# Mutating a nanobody against a Pseudomonas reverse transcriptase domain-containing protein

A lone tryptophan sits on a strand of our target, a reverse transcriptase domain-containing protein from Pseudomonas. The site around it mixes hydrophobic side chains with arginines and glutamines.

Target: MTSFYLRGVQTIPCMSIFAEEFLPKISCFNSLTRDLRKASIEVKHLVFLDNKIFIDPSSVRQLQREFGQELRGIRYSTEGRVTRNTVTIREVDVVWLTQVKEQDQ

Starting nanobody: QWQLVESGGGLVQAGGSLRLSCTASGFTFSDFVMGWYRQTAGNEREWVAWILTSGYAEYADSVKGRFTISRDNAKNTVYLQMNSLKPEDTAVYYCAALDFFSSSGIPYLYWGQGTPVTVSS

In silico complex, binder last:
């Protein structure tokens, strides 16, 4: 639907990725990228067409601290020696890759 | 060393309510995503609900509006309030803990022993 109240509060709400909402999706993606960087989160890759922002694993505690109230959809999968960890923030996937290691118990 | 102990299961009539509890020890409870799964005989465990470290809750579609997950970090306890129970909710309910935000590379999913819930017609 239209972004009827957004100009008084924020620019455009984050929405699911449909072709007819291309500009709002770019705005949400760029806004989140900026906010992540302002929070000192190390952004490694921006993949807009796949709706993903990759961050460095060292930033995960900071992500939880600064964005914990907005985190949704926690999920992970392991392929070989790499685990892909994903959360959703403002309809954008934030991803970090970790190596499977001989971590203790 | 670490332990998850469920309680609160039992027999209840359809339309009734039960409150499950799960008390944790041996790890820093407030750092874990807590949740509930359930299992009927001959089937895989089914996810029911998660509660994030922030207190944000997510639910399976089959229980939305009827079940409420909550946590009390001071008591190292997670709860599942089950209202408007149906015979289809009959299962063994398992507490689960997930170390998702650890500095290690692998999130671990830890399980309790299970508490049976039977909902009669």
């Amino acid at each position: 639907m239209t972004s009827f109240y957004l100009r008084g509060v924020q620019t455009i709400p984050c929405m699911s990725i449909f072709a007819e909402e291309f500009l709002p999706k770019i705005s949400c993606f760029n806004s989140l990228t900026r906010d992540l960087r302002k929070a000192s989160i190390e952004v490694k890759h921006l993949v807009f067409l796949d709706n993903k922002i990759f961050i460095d694993p060292s930033s995960v505690r900071q992500l939880q601290r600064e964005f914990g109230q907005e985190l949704r959809g926690i999920r992970y999968s392991t392929e070989g020696r790499v685990t892909r960890n994903t959360v959703t923030i403002r309809e954008v996937d934030v991803v970090w890759l970790t190596q499977v290691k001989e971590q203790d118990q | 060393q670490w332990q998850l102990v469920e309680s609160g299961g039992g027999l209840v009539q359809a339309g009734g309510s039960l409150r499950l509890s799960c008390t944790a020890s041996g790890f820093t409870f407030s750092d874990f995503v807590m949740g509930w799964y359930r299992q009927t005989a001959g089937n895989e465990r089914e996810w029911v609900a998660w509660i994030l470290t922030s207190g944000y809750a997510e639910y399976a579609d089959s229980v939305k509006g009827r079940f409420t997950i909550s946590r009390d970090n001071a008591k190292n306890t997670v709860y599942l309030q089950m209202n408007s129970l149906k015979p289809e909710d009959t299962a063994v309910y398992y507490c689960a803990a997930l170390d998702f935000f650890s500095s290690s590379g692998i999130p671990y999913l830890y399980w309790g022993q299970g508490t049976p819930v039977t909902v009669s017609s």

All structures and binding effects here are computed, so treat them as plausible guesses rather than measurements. Numbering is sequential along each chain, with no antibody scheme. Each design mutates the parent, meaning the best nanobody so far.

## Thr53Leu, Tyr56Leu, Phe101Leu

In CDR2, Thr53 and Tyr56 hydrogen-bond to target Gln64 and Arg72, respectively. In CDR3, Phe101 rests against target Val60, Gln64, Leu71 and Ile74. With leucine at all three, the nanobody is predicted to grip far worse. No reliable pose emerges to separate the causes.

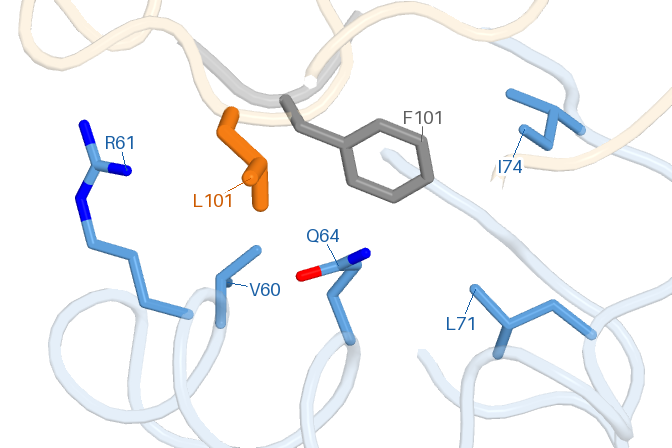
Phe101Leu, with the old side chain gray, the new one orange, and target residues including Gln64, Leu71 and Ile74 blue. Here and below, any dashes link polar atoms that lie close in one sampled model; the description keeps to bonds found in a majority of the models.

## Tyr56Glu, Phe101Gln, Ile106Val

Both aromatics turn polar, and Ile106, which touches target Val100, shortens. For predicted binding, this is strongly detrimental. The binder's placement is uncertain, plausibly because it has lost so much hydrophobic surface.

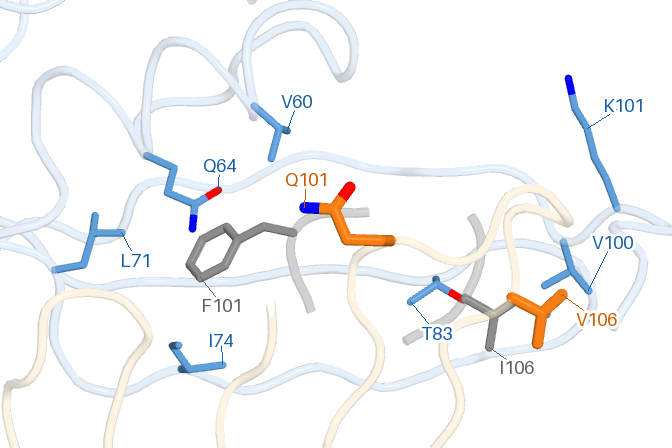
Phe101Gln and Ile106Val, overlaid on the parent's pose, with target Ile74 and Val100.

## Phe101Glu

Only the ring against target Leu71 and Ile74 changes. This binder's modelled grip is far worse, with no dependable pose. A carboxylate probably fits poorly among those hydrophobic side chains.

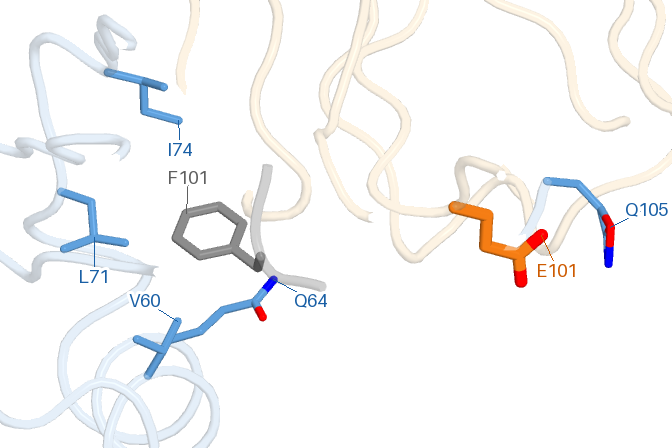
Phe101Glu on the parent's pose, with target Leu71 and Ile74.

## Ser54Asn, Leu98Gly, Pro107Gln

Ser54 touches target Gln69, while Leu98 and Pro107 lean on target Tyr76. Predicted binding worsens. The pose is unresolved, though lost packing around the tyrosine could contribute.

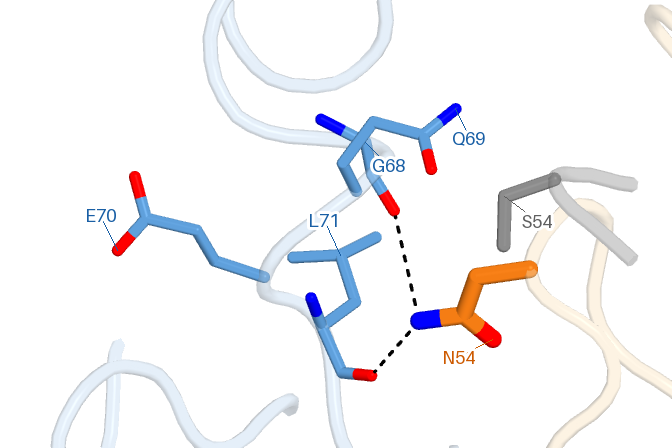
Ser54Asn with target Gly68 and Gln69.

## Glu58Ser, Leu98Trp, Phe101Met

Glu58 hydrogen-bonds to the backbone of target Gly73, while Leu98 and Phe101 meet target Tyr76 and Ile74, respectively. The computed effect is strongly detrimental. Without a trustworthy pose, I can only suspect disrupted CDR3 packing.

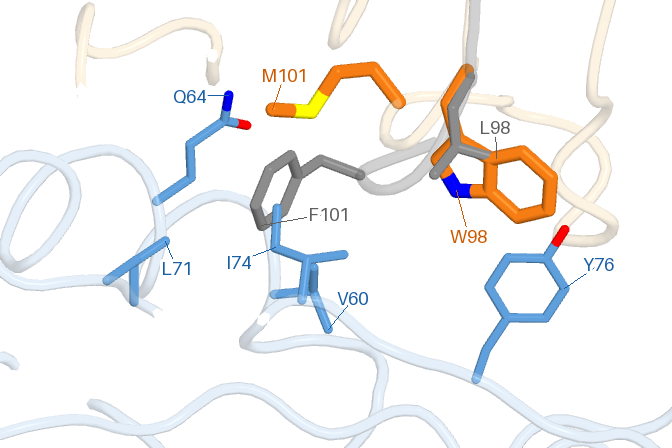
Leu98Trp and Phe101Met on the parent's pose, with target Ile74 and Tyr76.

## Phe101Leu, Ser104His, Pro107Ile

Phe101 and Pro107 cover target Ile74 and Tyr76, respectively, and Ser104 has no consistent partner. The expected grip is far worse, and no clear arrangement appears. Losing the Phe101 ring is again a likely factor.

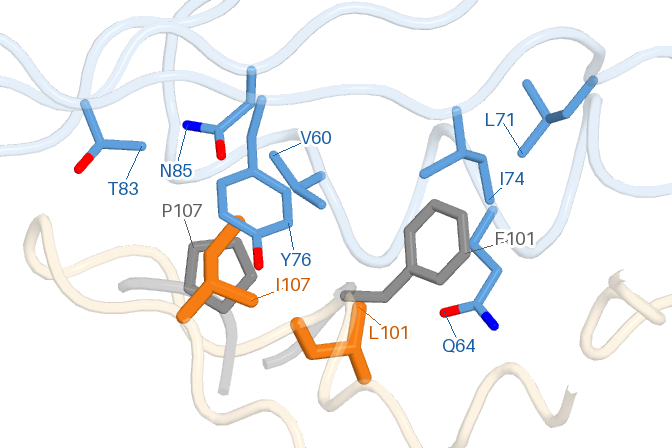
Pro107Ile and Phe101Leu on the parent's pose, with target Ile74 and Tyr76.

## Tyr56Trp, Glu58Val, Leu98Gln

The original residues follow a target strand, contacting Arg72, Gly73 and Tyr76 in turn. Predicted binding worsens sharply. The binder cannot be placed reliably, perhaps because its fit along that strand is disturbed.

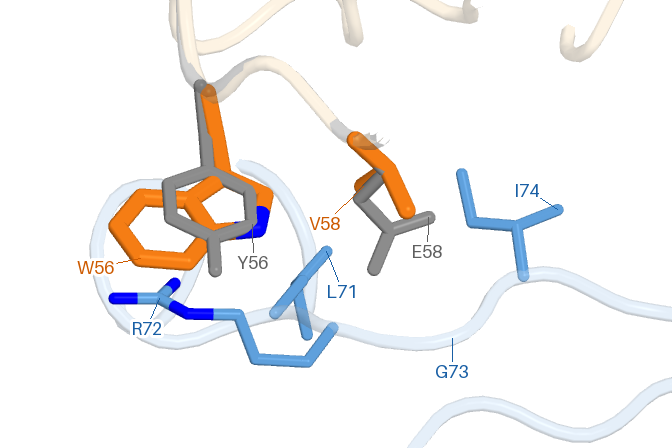
Tyr56Trp and Glu58Val on the parent's pose, with target Arg72 and Gly73.

## Val33Phe, Leu52Val, Ser104Gln

Val33 in CDR1 grazes target Ile74, Leu52 covers target Leu71 and Ile74, and Ser104 lacks a steady contact. For modelled binding, the set is strongly detrimental. The pose is uncertain, but redistributing bulk around Ile74 may spoil the fit.

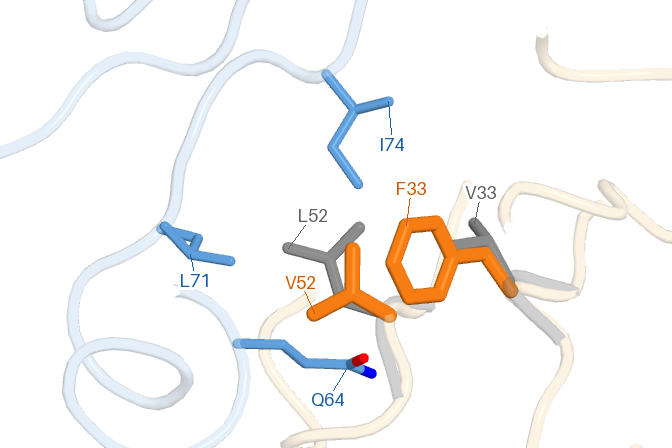
Leu52Val and Val33Phe on the parent's pose, with target Leu71 and Ile74.

## Ser54Asp, Phe100Ser, Leu109Asn

Phe100 nestles among target Ile74, Tyr76, Asn85, Val87 and Trp96. Ser54 meets target Gln69, and Leu109 skims Tyr76. The predicted grip is far worse, with no settled pose. Serine probably leaves the ring's space unfilled, although that mutation is not isolated.

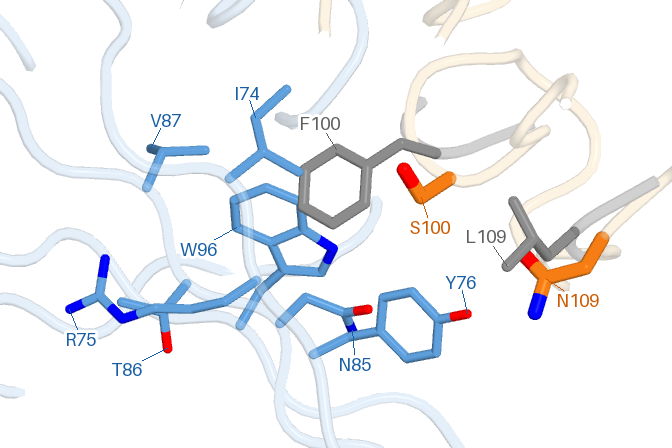
Phe100Ser and Leu109Asn on the parent's pose, with target Tyr76 and Trp96.

## Thr53Val

Thr53, hydrogen-bonded to target Gln64, trades its hydroxyl for a methyl. Predicted binding improves, and this becomes the parent. Valine only brushes Gln64, but binder Phe101 now reaches target Trp96. Keeping the branched shape while releasing the hydrogen bond may let the loops seat better.

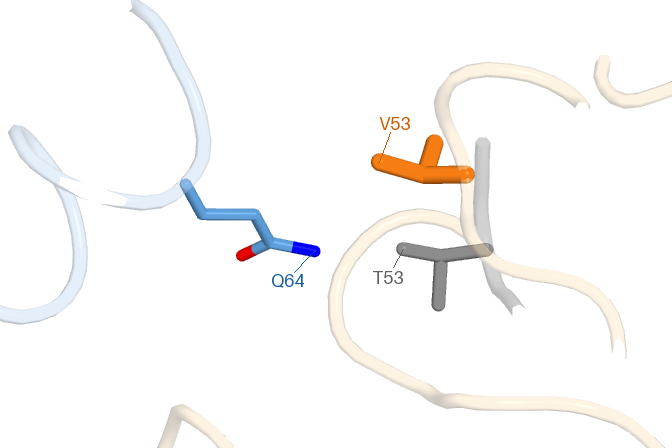
Thr53Val with target Gln64.

## Pro107Ile

Pro107 lies against target Tyr76. As far as predicted binding goes, isoleucine is about neutral, so the parent stays. The pose shifts: Ile107 touches target Val100 and forms backbone hydrogen bonds with target Gln99 and Lys101, plausibly helped by the NH that proline lacks. Binder Trp2 also reaches the target's tail. Lost packing by binder Leu52, Phe100 and Phe101 may cancel these gains.

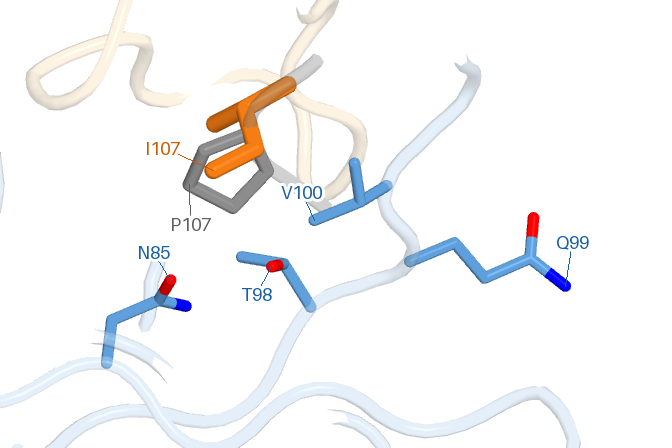
Pro107Ile, with the parent overlaid on the new pose, and target Gln99 and Val100.

## Val33Leu

In this parent, Val33 sits against target Ile74. With leucine, the binder is expected to grip far worse. No convincing pose remains, suggesting little room for a longer side chain.

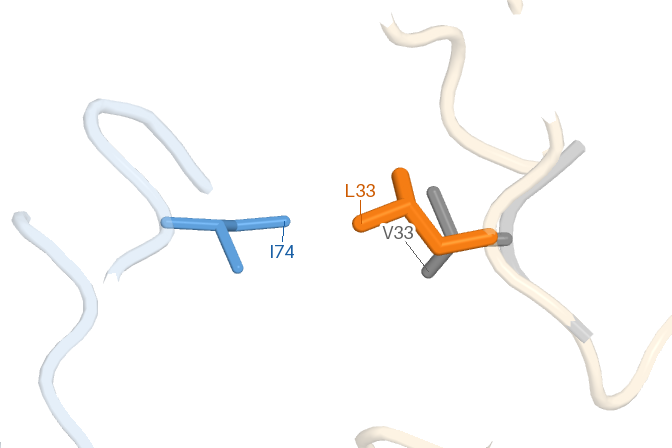
Val33Leu with target Ile74.

## Ser54Arg

Ser54 rests on Gln69 in a target helix. Computed binding worsens. Arginine keeps that contact and adds target Gly68, so the contacts alone don't explain the decline.

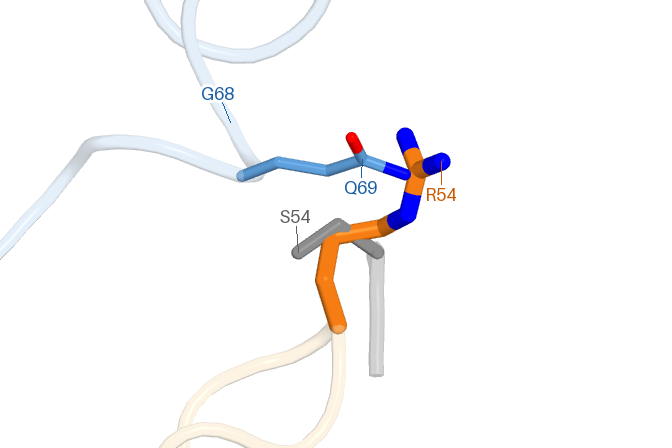
Ser54Arg with target Gly68 and Gln69.

## Ser54Gly, Pro107Ile, Leu109Glu

Ser54 touches target Gln69, Pro107 touches target Tyr76, and Leu109 now has no regular partner. The combination is predicted to be detrimental. Gly54's backbone hydrogen-bonds to Gln69 and Glu109 hydrogen-bonds to Tyr76, but Ile107 leaves Tyr76, and binder Ile106 trades target Val100 for Lys101. The new polar contacts may not repay the lost packing.

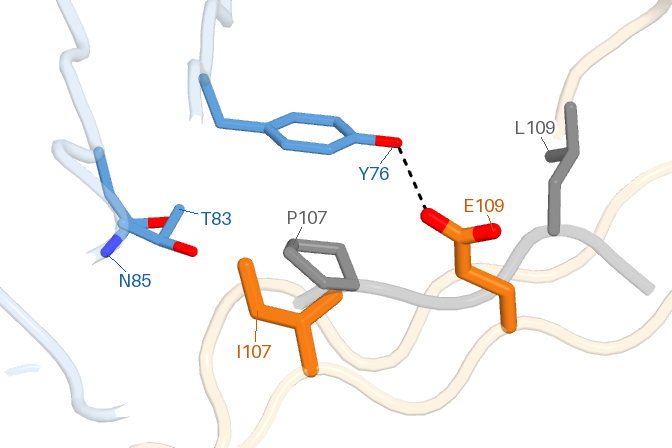
Pro107Ile and Leu109Glu with target Tyr76, Thr83 and Asn85.

## Tyr56Trp, Gly105Val, Tyr108Phe

Tyr56 lies along target Arg72, Gly105's backbone hydrogen-bonds to target Thr98, and Tyr108 makes no lasting contact. The modelled grip is far worse, leaving the pose undetermined. Tryptophan may be too bulky, or valine may restrict the loop.

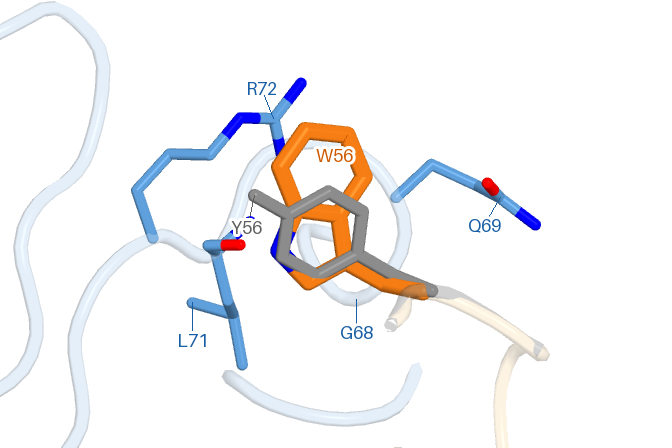
Tyr56Trp on the parent's pose, with target Leu71 and Arg72.

## Ser54Gly, Glu58Gln, Tyr108Arg

Ser54 contacts target Gln69, Glu58 bonds to target Gly73, and Tyr108 has no steady partner. Predicted binding improves, so all three mutations join Thr53Val in the parent.

Gly54 and Gln58 make only glancing contacts, and Arg108 makes no stable one. Elsewhere, binder Asp99 gains a salt bridge to target Arg61, which also hydrogen-bonds to binder Phe101's backbone. Binder Phe100 swaps target Val87 for Thr86. The benefit looks indirect, and no single mutation can claim it.

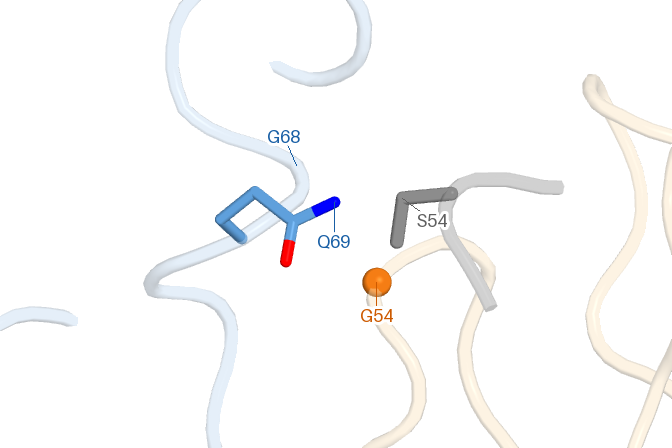
Ser54Gly with target Gly68 and Gln69.

## Asp99Tyr, Ser102Ile, Pro107Trp

Asp99 pairs with target Arg61, Ser102 grazes target Val60, and Pro107 meets target Tyr76. For expected binding, this is strongly detrimental. No credible pose results. Losing the charge pair and adding bulk could both contribute.

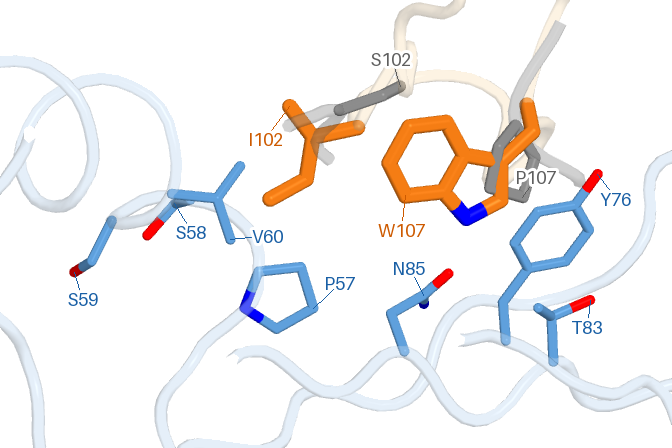
Pro107Trp and Ser102Ile on the parent's pose, with target Val60 and Tyr76.

## Phe101Met

Phe101 now contacts target Gln64, Leu71, Ile74, Val87 and Trp96. With methionine, the predicted grip is far worse. Met101 touches target Val60, Gln64 and Leu71, but loses Ile74, Val87, Trp96 and the backbone bond to Arg61. Hydrophobicity apparently isn't enough without the broad, rigid ring.

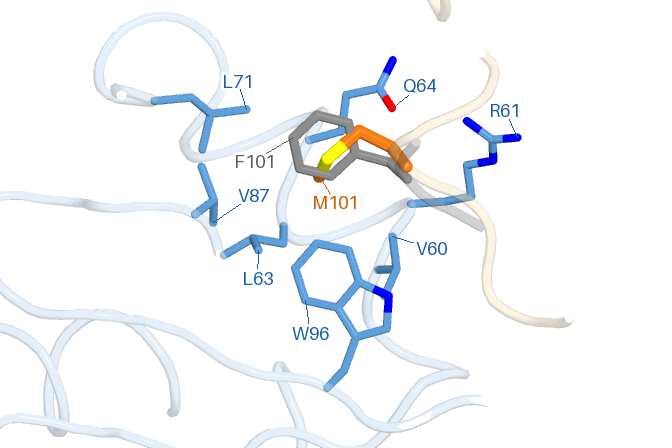
Phe101Met with target Gln64, Leu71, Val87 and Trp96.

## Asp31Thr, Leu52Ala, Ser104Thr

Asp31's backbone bonds to target Gln64, Leu52 spans target Leu71 through Ile74, and Ser104 brushes target Thr98. Computed binding worsens sharply. Thr31 keeps its bond and Thr104 stays peripheral, but Ala52 scarcely reaches Ile74. Binder Trp50 and Val53 lose packing, and the Asp99 salt bridge disappears. Leu52Ala is my main suspect, though it isn't tested alone.

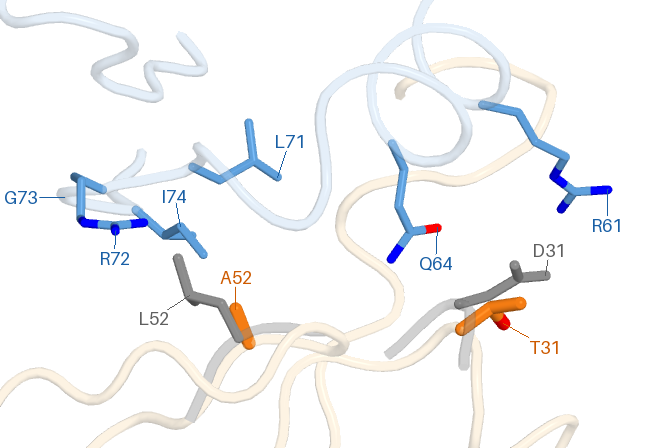
Leu52Ala and Asp31Thr with target Gln64, Leu71 and Ile74.

## What this target wants

The best design carries Thr53Val, Ser54Gly, Glu58Gln and Tyr108Arg. It is predicted to bind far better than the start, with moderate confidence in its interface.

Final sequence: QWQLVESGGGLVQAGGSLRLSCTASGFTFSDFVMGWYRQTAGNEREWVAWILVGGYAQYADSVKGRFTISRDNAKNTVYLQMNSLKPEDTAVYYCAALDFFSSSGIPRLYWGQGTPVTVSS

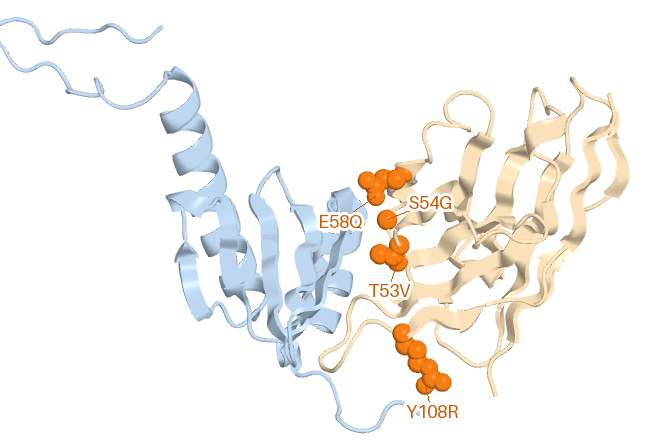
The final complex, with the target pale blue, the binder pale orange and mutated side chains as orange spheres.

The predictions favor an aromatic core in CDR3, with Phe100 and Phe101 covering the target's Ile74 and Trp96. The evidence is firmest for Phe101, where even methionine alone is a poor substitute. Around that core, they favor binder Val33 and Leu52 against target Ile74, Tyr56 along target Arg72, Leu98 and Pro107 on target Tyr76, and an acidic Asp99 facing target Arg61. Most of those preferences rest on combined mutations.

Beside the target helix, the predictions lean toward valine at binder position 53 and a small residue at 54. They argue against enlarging Val33, trimming Leu52, making either core phenylalanine polar, or giving up central packing for extra contacts at the edge.